# A nanobody interface on an actinomycete HEPN domain-containing protein

The nanobody (VHH) covered a largely helical surface of a HEPN domain-containing protein from Actinomycetes, where charged side chains lay among nonpolar and small polar ones. All structures and outcomes described here were computed, not measured.

Target sequence: MCADRIALAEDFLTTADRLMRSRPPEFRSAISRYYYSMYHAFRAVAYFNEGGDDKESHSALPGAVPRDFPDSAIWQNELKDARSRRNAADYDPYPILPAAWRDVAKDLQSKTPTLLALAGSYLKKRGCKHL

Starting nanobody: QVQLQESGGGLVQAGGSLRLSCAASGITFSGRILAWYRQTPGKQRERIAIIFAGGRTYYVDSVKGRFTISRDDAKNTMYLQMNSLIPEDTAVYYCNLHVYARLTVEEFWGRGTQVTVSS

The predicted pose of the binder on its target:
Amino acid sequence: MCADRIALAEDFLTTADRLMRSRPPEFRSAISRYYYSMYHAFRAVAYFNEGGDDKESHSALPGAVPRDFPDSAIWQNELKDARSRRNAADYDPYPILPAAWRDVAKDLQSKTPTLLALAGSYLKKRGCKHL
Amino acid sequence: QVQLQESGGGLVQAGGSLRLSCAASGITFSGRILAWYRQTPGKQRERIAIIFAGGRTYYVDSVKGRFTISRDDAKNTMYLQMNSLIPEDTAVYYCNLHVYARLTVEEFWGRGTQVTVSS
Repeated sequence: MCADRIALAEDFLTTADRLMRSRPPEFRSAISRYYYSMYHAFRAVAYFNEGGDDKESHSALPGAVPRDFPDSAIWQNELKDARSRRNAADYDPYPILPAAWRDVAKDLQSKTPTLLALAGSYLKKRGCKHL
Repeated sequence: QVQLQESGGGLVQAGGSLRLSCAASGITFSGRILAWYRQTPGKQRERIAIIFAGGRTYYVDSVKGRFTISRDDAKNTMYLQMNSLIPEDTAVYYCNLHVYARLTVEEFWGRGTQVTVSS
């Protein structure tokens, strides 16, 4: 259900924020959790439309965002970028300066609550129950 | 108390330039998404530029290439550089800030600054 997917996205956001506050901060892990928060918010929007296919695909999800979603093209681009940053944070074995990961994590931290709020508002207007 | 104050508006001839500023008190811009809106009489406010905390910017087509949004978080100030102005740019320009809580967004607006472009 749409509300359950938003709740999952909120759980990822909460986890990411906790990782940012740990000592030392867990920037690479936080980047991954912020991405999955955004990812699940987008899935909630994409699958709420009747006839949507529940097939997972990180690469296909940006194109599945409805055109009537607020700033749809902007958020499609932001999701693609966040996926790239998550891939770097999860899989790149080469060291990057901690400040570079902090900056990426802070950027995603600023975007993720915005996307969740927009997704929630969109779903409420479309009749999503229990939001 | 959060307050946003725009400045730099005025009368300018077509082809001219203006730089708008928005200063904030009671809240910091750092880490937040900022935007400029404009409104002509009888029309809905239009968001014309947005800048993310990391510096990525987006523009509506009508201003792309002519307007530049920027931020200086150390001064708690956002800017809009407006070049190659045309009469259709005549509007009240508003500073906008989003503050987020769980699944809610609180928006703050400045009072607006008038920009008038004469032909």

Numbering ran sequentially along each chain rather than by an antibody convention. Each round mutated the best nanobody so far, called the baseline, and was compared with it.

## The CDR loops across the helical face

Round 1 introduced Ile33Leu and Thr104Asp, and predicted binding improved. In CDR1, Leu33 gave up the packing of Ile33 against target Thr114. In CDR3, Asp104 grazed target Ser121 as well as Ala117, and binder Leu103 gained a backbone hydrogen bond to target Lys124. That bond may have outweighed the lost packing, though neither mutation could be credited alone. Both were kept.

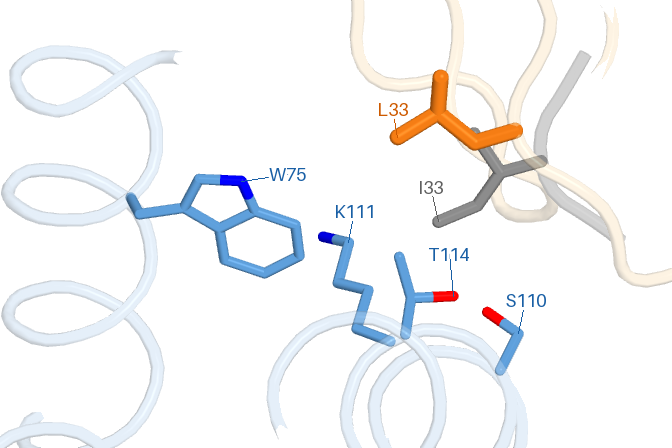
Ile33Leu beside target Trp75, Ser110, Lys111 and Thr114, with the old side chain gray, the new one orange and target residues blue. The close-ups each come from a single predicted structure, whose polar contacts are dashed; some don't hold up in repeat predictions, and the text doesn't count them.

In round 2, modelled binding with Arg56Glu and Arg102Asp worsened sharply. Arg56 in CDR2 had formed salt bridges with target Glu78 and Asp81, and Arg102 in CDR3 with target Glu10. The charge reversals probably set acid against acid. The variant could not be placed reliably and was discarded.

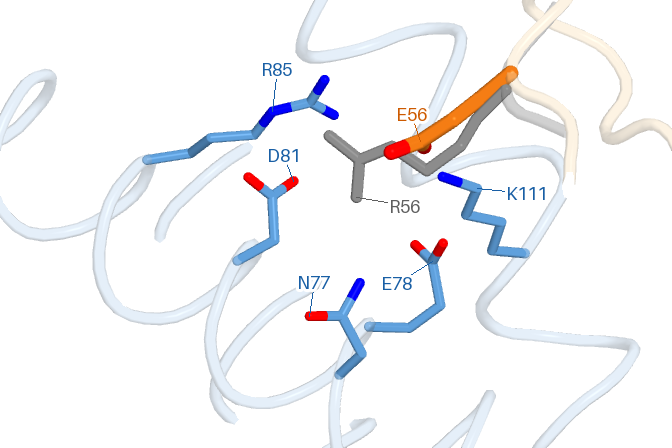
Arg56Glu overlaid on the earlier pose, with target Glu78, Asp81, Arg85 and Lys111.

In round 3, His98Arg and Ala101Gly appeared favorable to predicted binding. His98 in CDR3 had made no lasting contact, whereas the longer, positive arginine formed a salt bridge with target Asp71. Gly101 only brushed target Ala117, as alanine had. The bridge was the likelier cause, although it was not isolated, and both mutations entered the baseline.

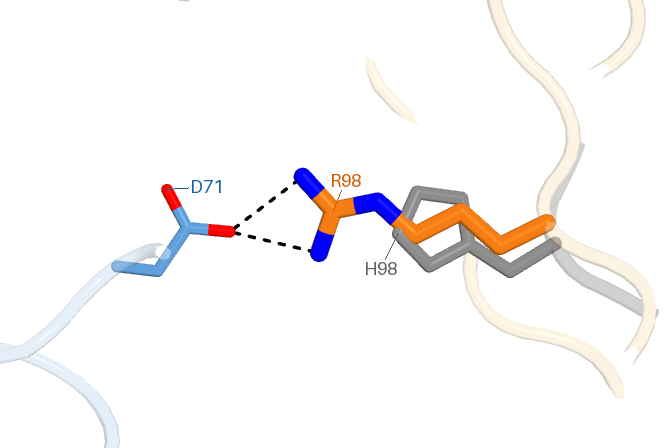
His98Arg with target Asp71.

For Phe52Asp and Arg102Lys in round 4, the direction of computed binding was steeply downward. Phe52 in CDR2 had rested against target Ile74, Trp75, Glu78 and Lys111, a partly nonpolar site where a carboxylate would plausibly fit poorly. Lys102 at least preserved the charge that had paired with target Glu10. No dependable pose emerged, and the baseline stood.

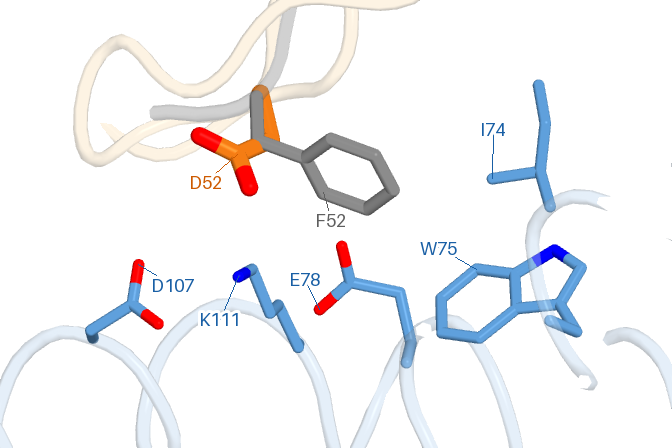
Phe52Asp overlaid on the earlier pose, with target Ile74, Trp75, Glu78 and Lys111.

Introducing Tyr100Ile in round 5 gave a large improvement in predicted binding. Isoleucine kept this CDR3 position against target Pro113 and Thr114 and added packing on Ala117. Binder Leu103 also reached target Leu131, and binder Arg56 no longer lay near the like charge of target Arg85. Removing the bulky ring may have let the loop settle against the helix. The mutation was retained.

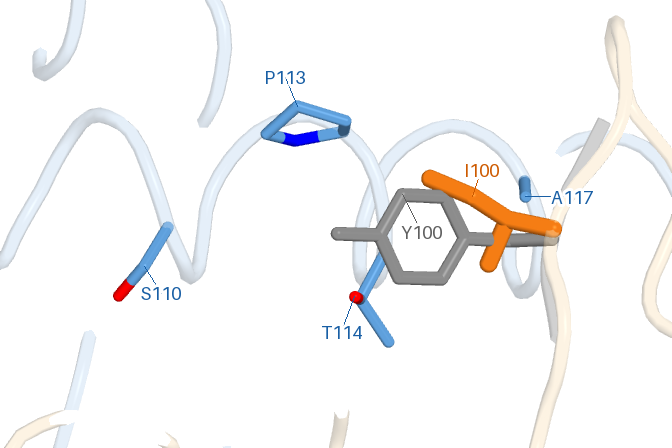
Tyr100Ile with target Ser110, Pro113, Thr114 and Ala117.

## CDR2, the patch around target Glu78 and neighboring contacts

In round 6, modelled binding with Phe29Ile, Arg32Gln, Phe52Leu and Ala53Pro improved. CDR1 positions 29 and 32 had no persistent target contact before or after. Leu52 kept only target Glu78 among the ring's former partners, but Pro53 packed against target Ser110, to which binder Gly54 gained a backbone hydrogen bond. Proline may have steadied this turn, though its share could not be separated. Binder Val105 gained packing on target Ser121, while binder Tyr58 and Leu103 lost theirs on target Asn77 and Leu131, respectively. All four mutations were carried forward.

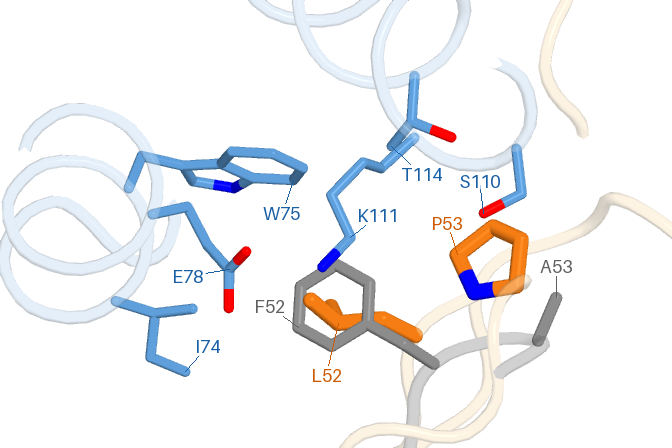
Phe52Leu and Ala53Pro with target Ile74, Trp75, Glu78, Ser110 and Lys111.

In round 7, Tyr58Thr seemed unfavorable to predicted binding and was not kept. The CDR2 tyrosine had lain against target Ile74 and Glu78 and hydrogen-bonded to Asn77 and Glu78. Threonine retained only the Ile74 contact, presumably because its hydroxyl could not reach as far. New packing of binder Arg56 on target Glu78 did not compensate.

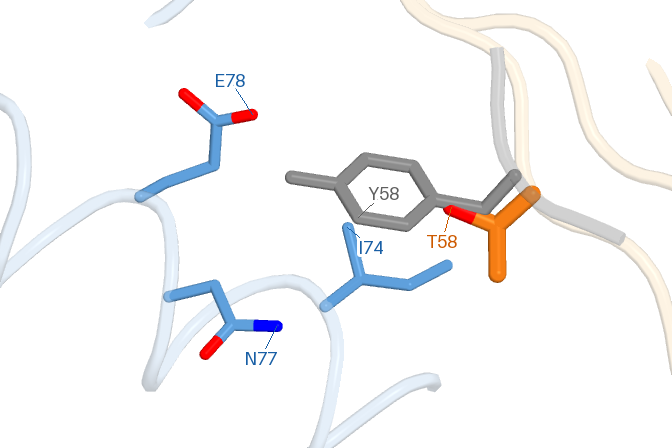
Tyr58Thr with target Ile74, Asn77 and Glu78.

Round 8 combined Arg56Tyr, Tyr58His, Arg98Ser and Leu103Pro, and computed binding moved far downward. The lost arginines had paired with target Glu78, Asp81 and Asp71, and Tyr58 had bonded to target Asn77 and Glu78. Leu103 had nestled against target Ile6, Glu10 and Gly120, with backbone hydrogen bonds to Ser121 and Lys124. With no reliable pose, the damage could not be apportioned, and the set was dropped.

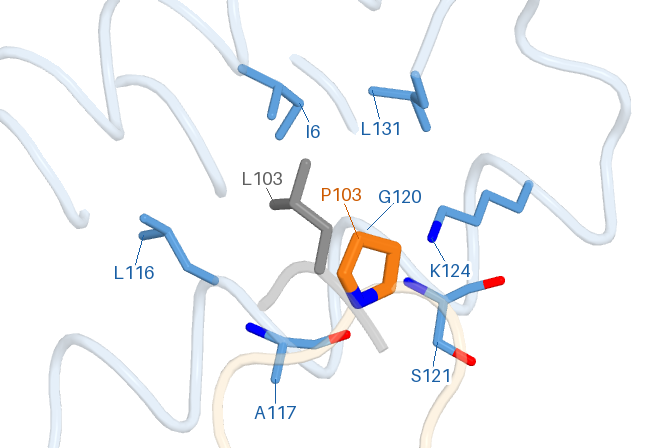
Leu103Pro overlaid on the earlier pose, with target Ile6, Gly120, Ser121 and Lys124.

Round 9 introduced Leu33Ser, Gly54Asp, Tyr58Arg and Ile100Leu, and the result was a large decline in predicted binding. Leu33 had touched the target only lightly, but Gly54 had bonded to target Ser110, Tyr58 to target Asn77 and Glu78, and Ile100 had covered target Thr114 and Ala117. Disturbing these together may explain why no credible pose was found. None was adopted.

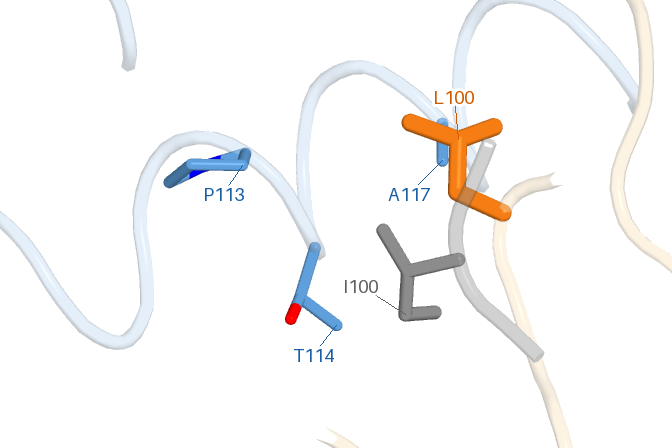
Ile100Leu overlaid on the earlier pose, with target Pro113, Thr114 and Ala117.

In round 10, modelled binding with Gly54Asn and Arg102Glu worsened greatly. Asn54 packed against and hydrogen-bonded to target Asp107, but binder positions 53 and 54 lost their hold on target Ser110. Glu102 replaced the salt bridge to target Glu10 with a meeting of like charges. Either change could have been costly, and both were rejected.

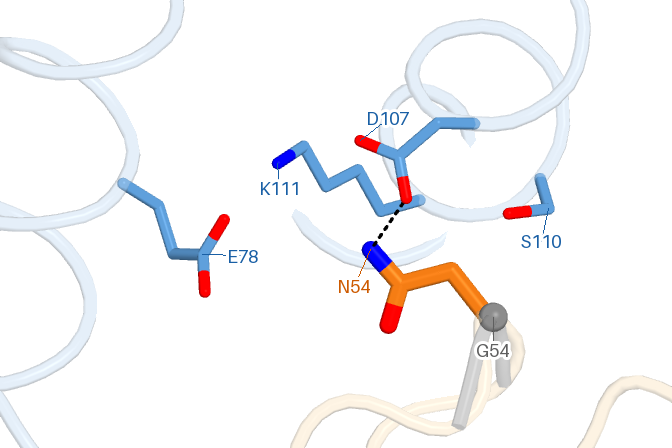
Gly54Asn with target Glu78, Asp107, Ser110 and Lys111.

Placed alone in the baseline in round 11, Leu52Asp appeared strongly unfavorable to predicted binding. Leucine had leaned on target Glu78, whereas aspartate merely grazed target Lys111. Binder Ile50 also lost target Ile74, and binder Pro53 and Gly54 lost target Ser110. An acid near Glu78 probably unsettled much of CDR2, consistent with round 4. Leucine stayed.

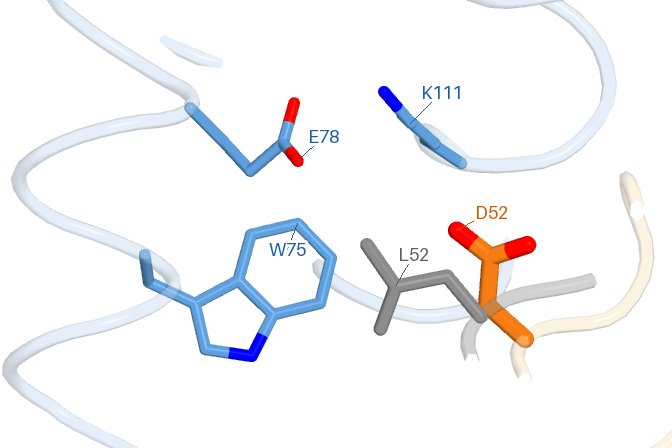
Leu52Asp with target Trp75, Glu78 and Lys111.

For Arg56Leu, Arg98Trp, Ile100Phe and Asp104Ile in round 12, computed binding turned sharply downward. These hydrophobic replacements removed the arginines' bridges to target Glu78, Asp81 and Asp71, returned a ring to binder position 100 and altered the lightly engaged position 104. Lost charge pairing and added bulk were plausible causes, but no trustworthy pose was available to show it. The baseline was unchanged.

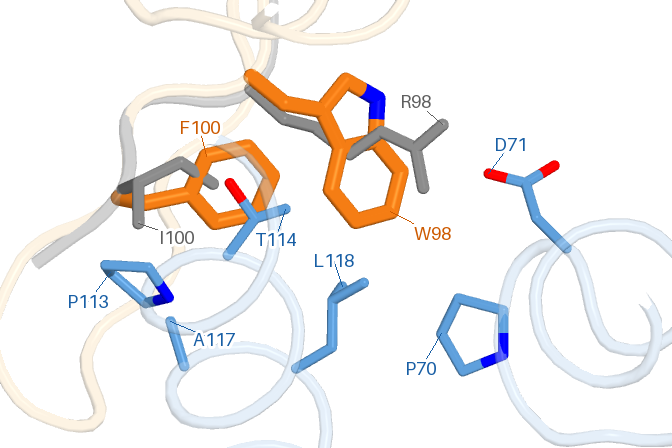
Ile100Phe and Arg98Trp overlaid on the earlier pose, with target Asp71, Thr114, Ala117 and Leu118.

Introducing Leu52Tyr, Gly54Thr, Tyr58Gln and Gly101Leu in round 13 brought a decline in predicted binding. Tyr52 lay against target Ser110 and Lys111 instead of Glu78, Thr54 bonded to target Ser110, Gln58 kept only a hydrogen bond to target Glu78, and Leu101 skimmed target Ala117. Binder Arg56 exchanged its bridge to target Glu78 for one to target Asp103, and binder Ile50 and Pro53 lost their packing. New framework contacts, from Tyr37 to target Asp71 and from Arg47 to target Ile74, apparently did not offset the looser fit around Glu78. The variant was set aside.

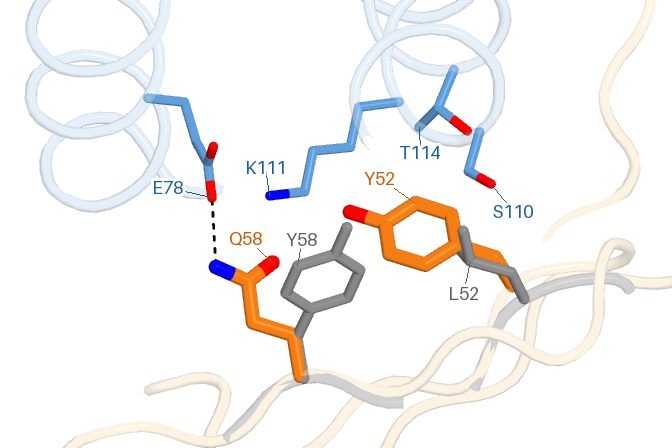
Tyr58Gln and Leu52Tyr, with the old binder overlaid on the new pose, beside target Glu78, Ser110 and Lys111.

## CDR3 along the C-terminal helix, and CDR2 at target Ile74

In round 14, modelled binding with Arg102Ala held about level. Alanine gave up the salt bridge to target Glu10 and only brushed target Leu116 and Ala117. The bridge therefore seemed dispensable, suggesting that rounds 2 and 10 had suffered from the introduced acid, the accompanying mutation or both. The baseline kept arginine.

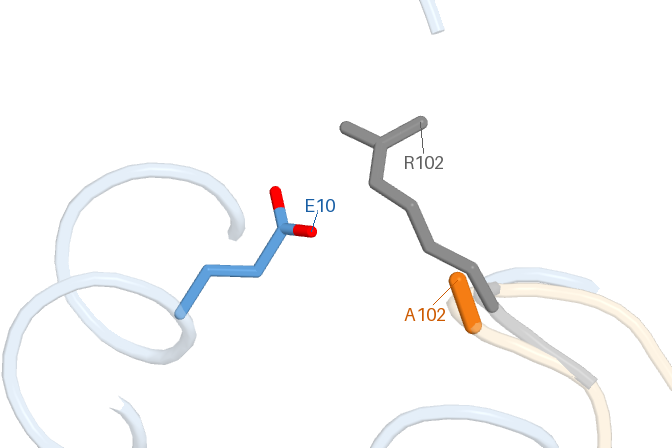
Arg102Ala with target Glu10.

In round 15, Ile50Gly, Leu52Gln, Tyr58His and Asp104Thr seemed highly unfavorable to predicted binding. Gly50 lost target Ile74, Gln52 made only glancing contacts, and His58 kept target Ile74 without tyrosine's hydrogen bonds. Binder Pro53 and Gly54 also released target Ser110. Thr104 remained peripheral and binder Leu33 gained packing on target Thr114, so the erosion of CDR2 contacts was the likely cause. Nothing was carried forward.

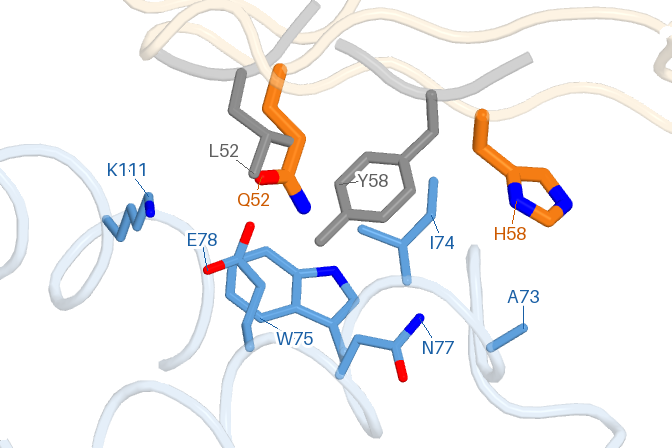
Tyr58His and Leu52Gln with target Ile74, Trp75, Asn77 and Glu78.

For Ile100Thr and Gly101Ser in round 16, computed binding showed no clear direction. Threonine, β-branched like isoleucine, preserved the packing on target Thr114 and Ala117, and Ser101 stayed marginal. The backbone bond to target Ser110 passed from binder Gly54 to Pro53, while binder Leu52 and Tyr58 gained packing on target Ile74 and Asn77, respectively. A compact polar residue thus seemed acceptable at position 100, but the baseline stood.

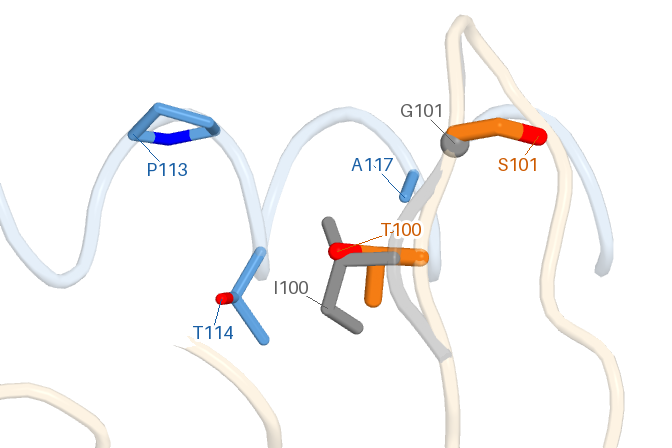
Ile100Thr and Gly101Ser with target Pro113, Thr114 and Ala117.

Round 17 introduced Ile100Ala and Arg102Lys and produced no appreciable shift in predicted binding. Ala100 only skimmed target Pro113, Thr114 and Ala117, while Lys102 maintained the bridge to target Glu10. Packing elsewhere was both gained and lost, and binder Asp104 acquired a hydrogen bond to target Ser121. Tolerance of alanine suggested that round 5 had owed more to removing tyrosine than to adding isoleucine. Neither mutation was kept.

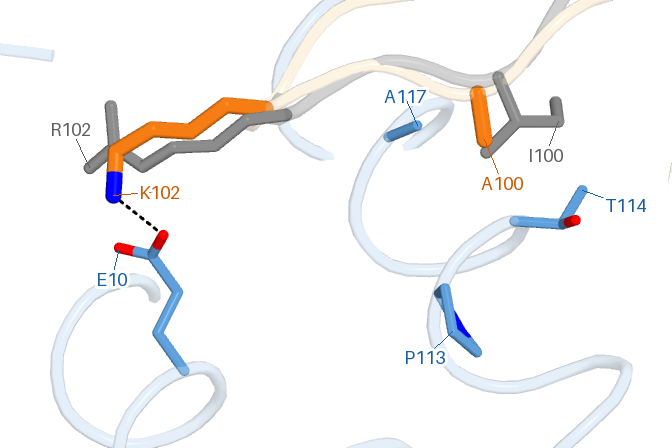
Ile100Ala and Arg102Lys with target Glu10, Pro113, Thr114 and Ala117.

In round 18, modelled binding with Arg98Lys and Leu103Pro worsened. Despite its charge, Lys98 did not bridge to target Asp71 and only grazed target Leu118. Pro103 lost leucine's packing on target Ile6, Glu10 and Gly120 and the backbone bonds to Ser121 and Lys124, perhaps partly because proline lacks an amide hydrogen. The two effects were not separated, and the pair was rejected.

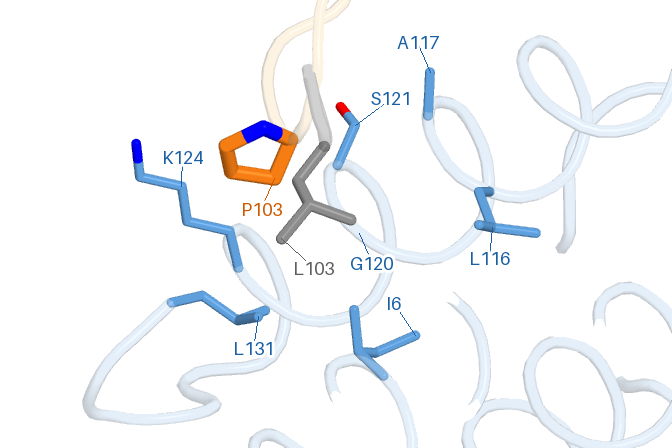
Leu103Pro with target Ile6, Gly120, Ser121, Lys124 and Leu131.

## The interface as a whole

The best design was the baseline formed in round 6, which also carried the mutations of rounds 1, 3 and 5. Its predicted binding was far better than that of the starting nanobody, and its interface was modelled with confidence.

Final nanobody: QVQLQESGGGLVQAGGSLRLSCAASGITISGQLLAWYRQTPGKQRERIAIILPGGRTYYVDSVKGRFTISRDDAKNTMYLQMNSLIPEDTAVYYCNLRVIGRLDVEEFWGRGTQVTVSS

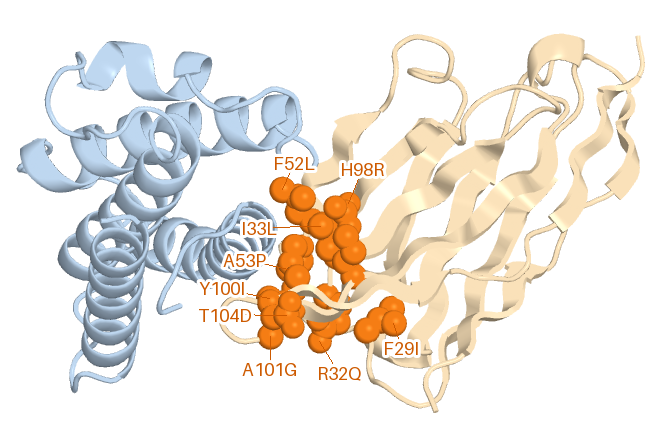
The final complex, with the target pale blue, the binder pale orange and side chains that differ from the start as orange spheres.

The predictions favored positive side chains facing the target's acids: binder Arg56 at target Glu78 and Asp81, and binder Arg98, alongside the unvaried framework Arg47, at target Asp71. Positions 56 and 98 were changed only in combinations, so the clearest evidence in CDR2 concerned position 58, which favored tyrosine's ring and far-reaching hydroxyl, and position 52, which favored a hydrophobic side chain over an acid. Binder Ile50 on target Ile74 and the Pro53–Gly54 turn on target Ser110 completed that patch.

In CDR3, the predictions favored a compact residue at position 100, with isoleucine, threonine and alanine all serving, and a leucine at 103 that supplied both packing and backbone hydrogen bonds. Binder Val105 added nonpolar contact with target Ala117, Leu118 and Ser121, while binder position 102 tolerated arginine, lysine or alanine. The models argued against aspartate at 52, threonine at 58 and tyrosine at 100 and, less directly, against acids at 56 or 102, replacement of Gly54 or Arg98, and proline at 103.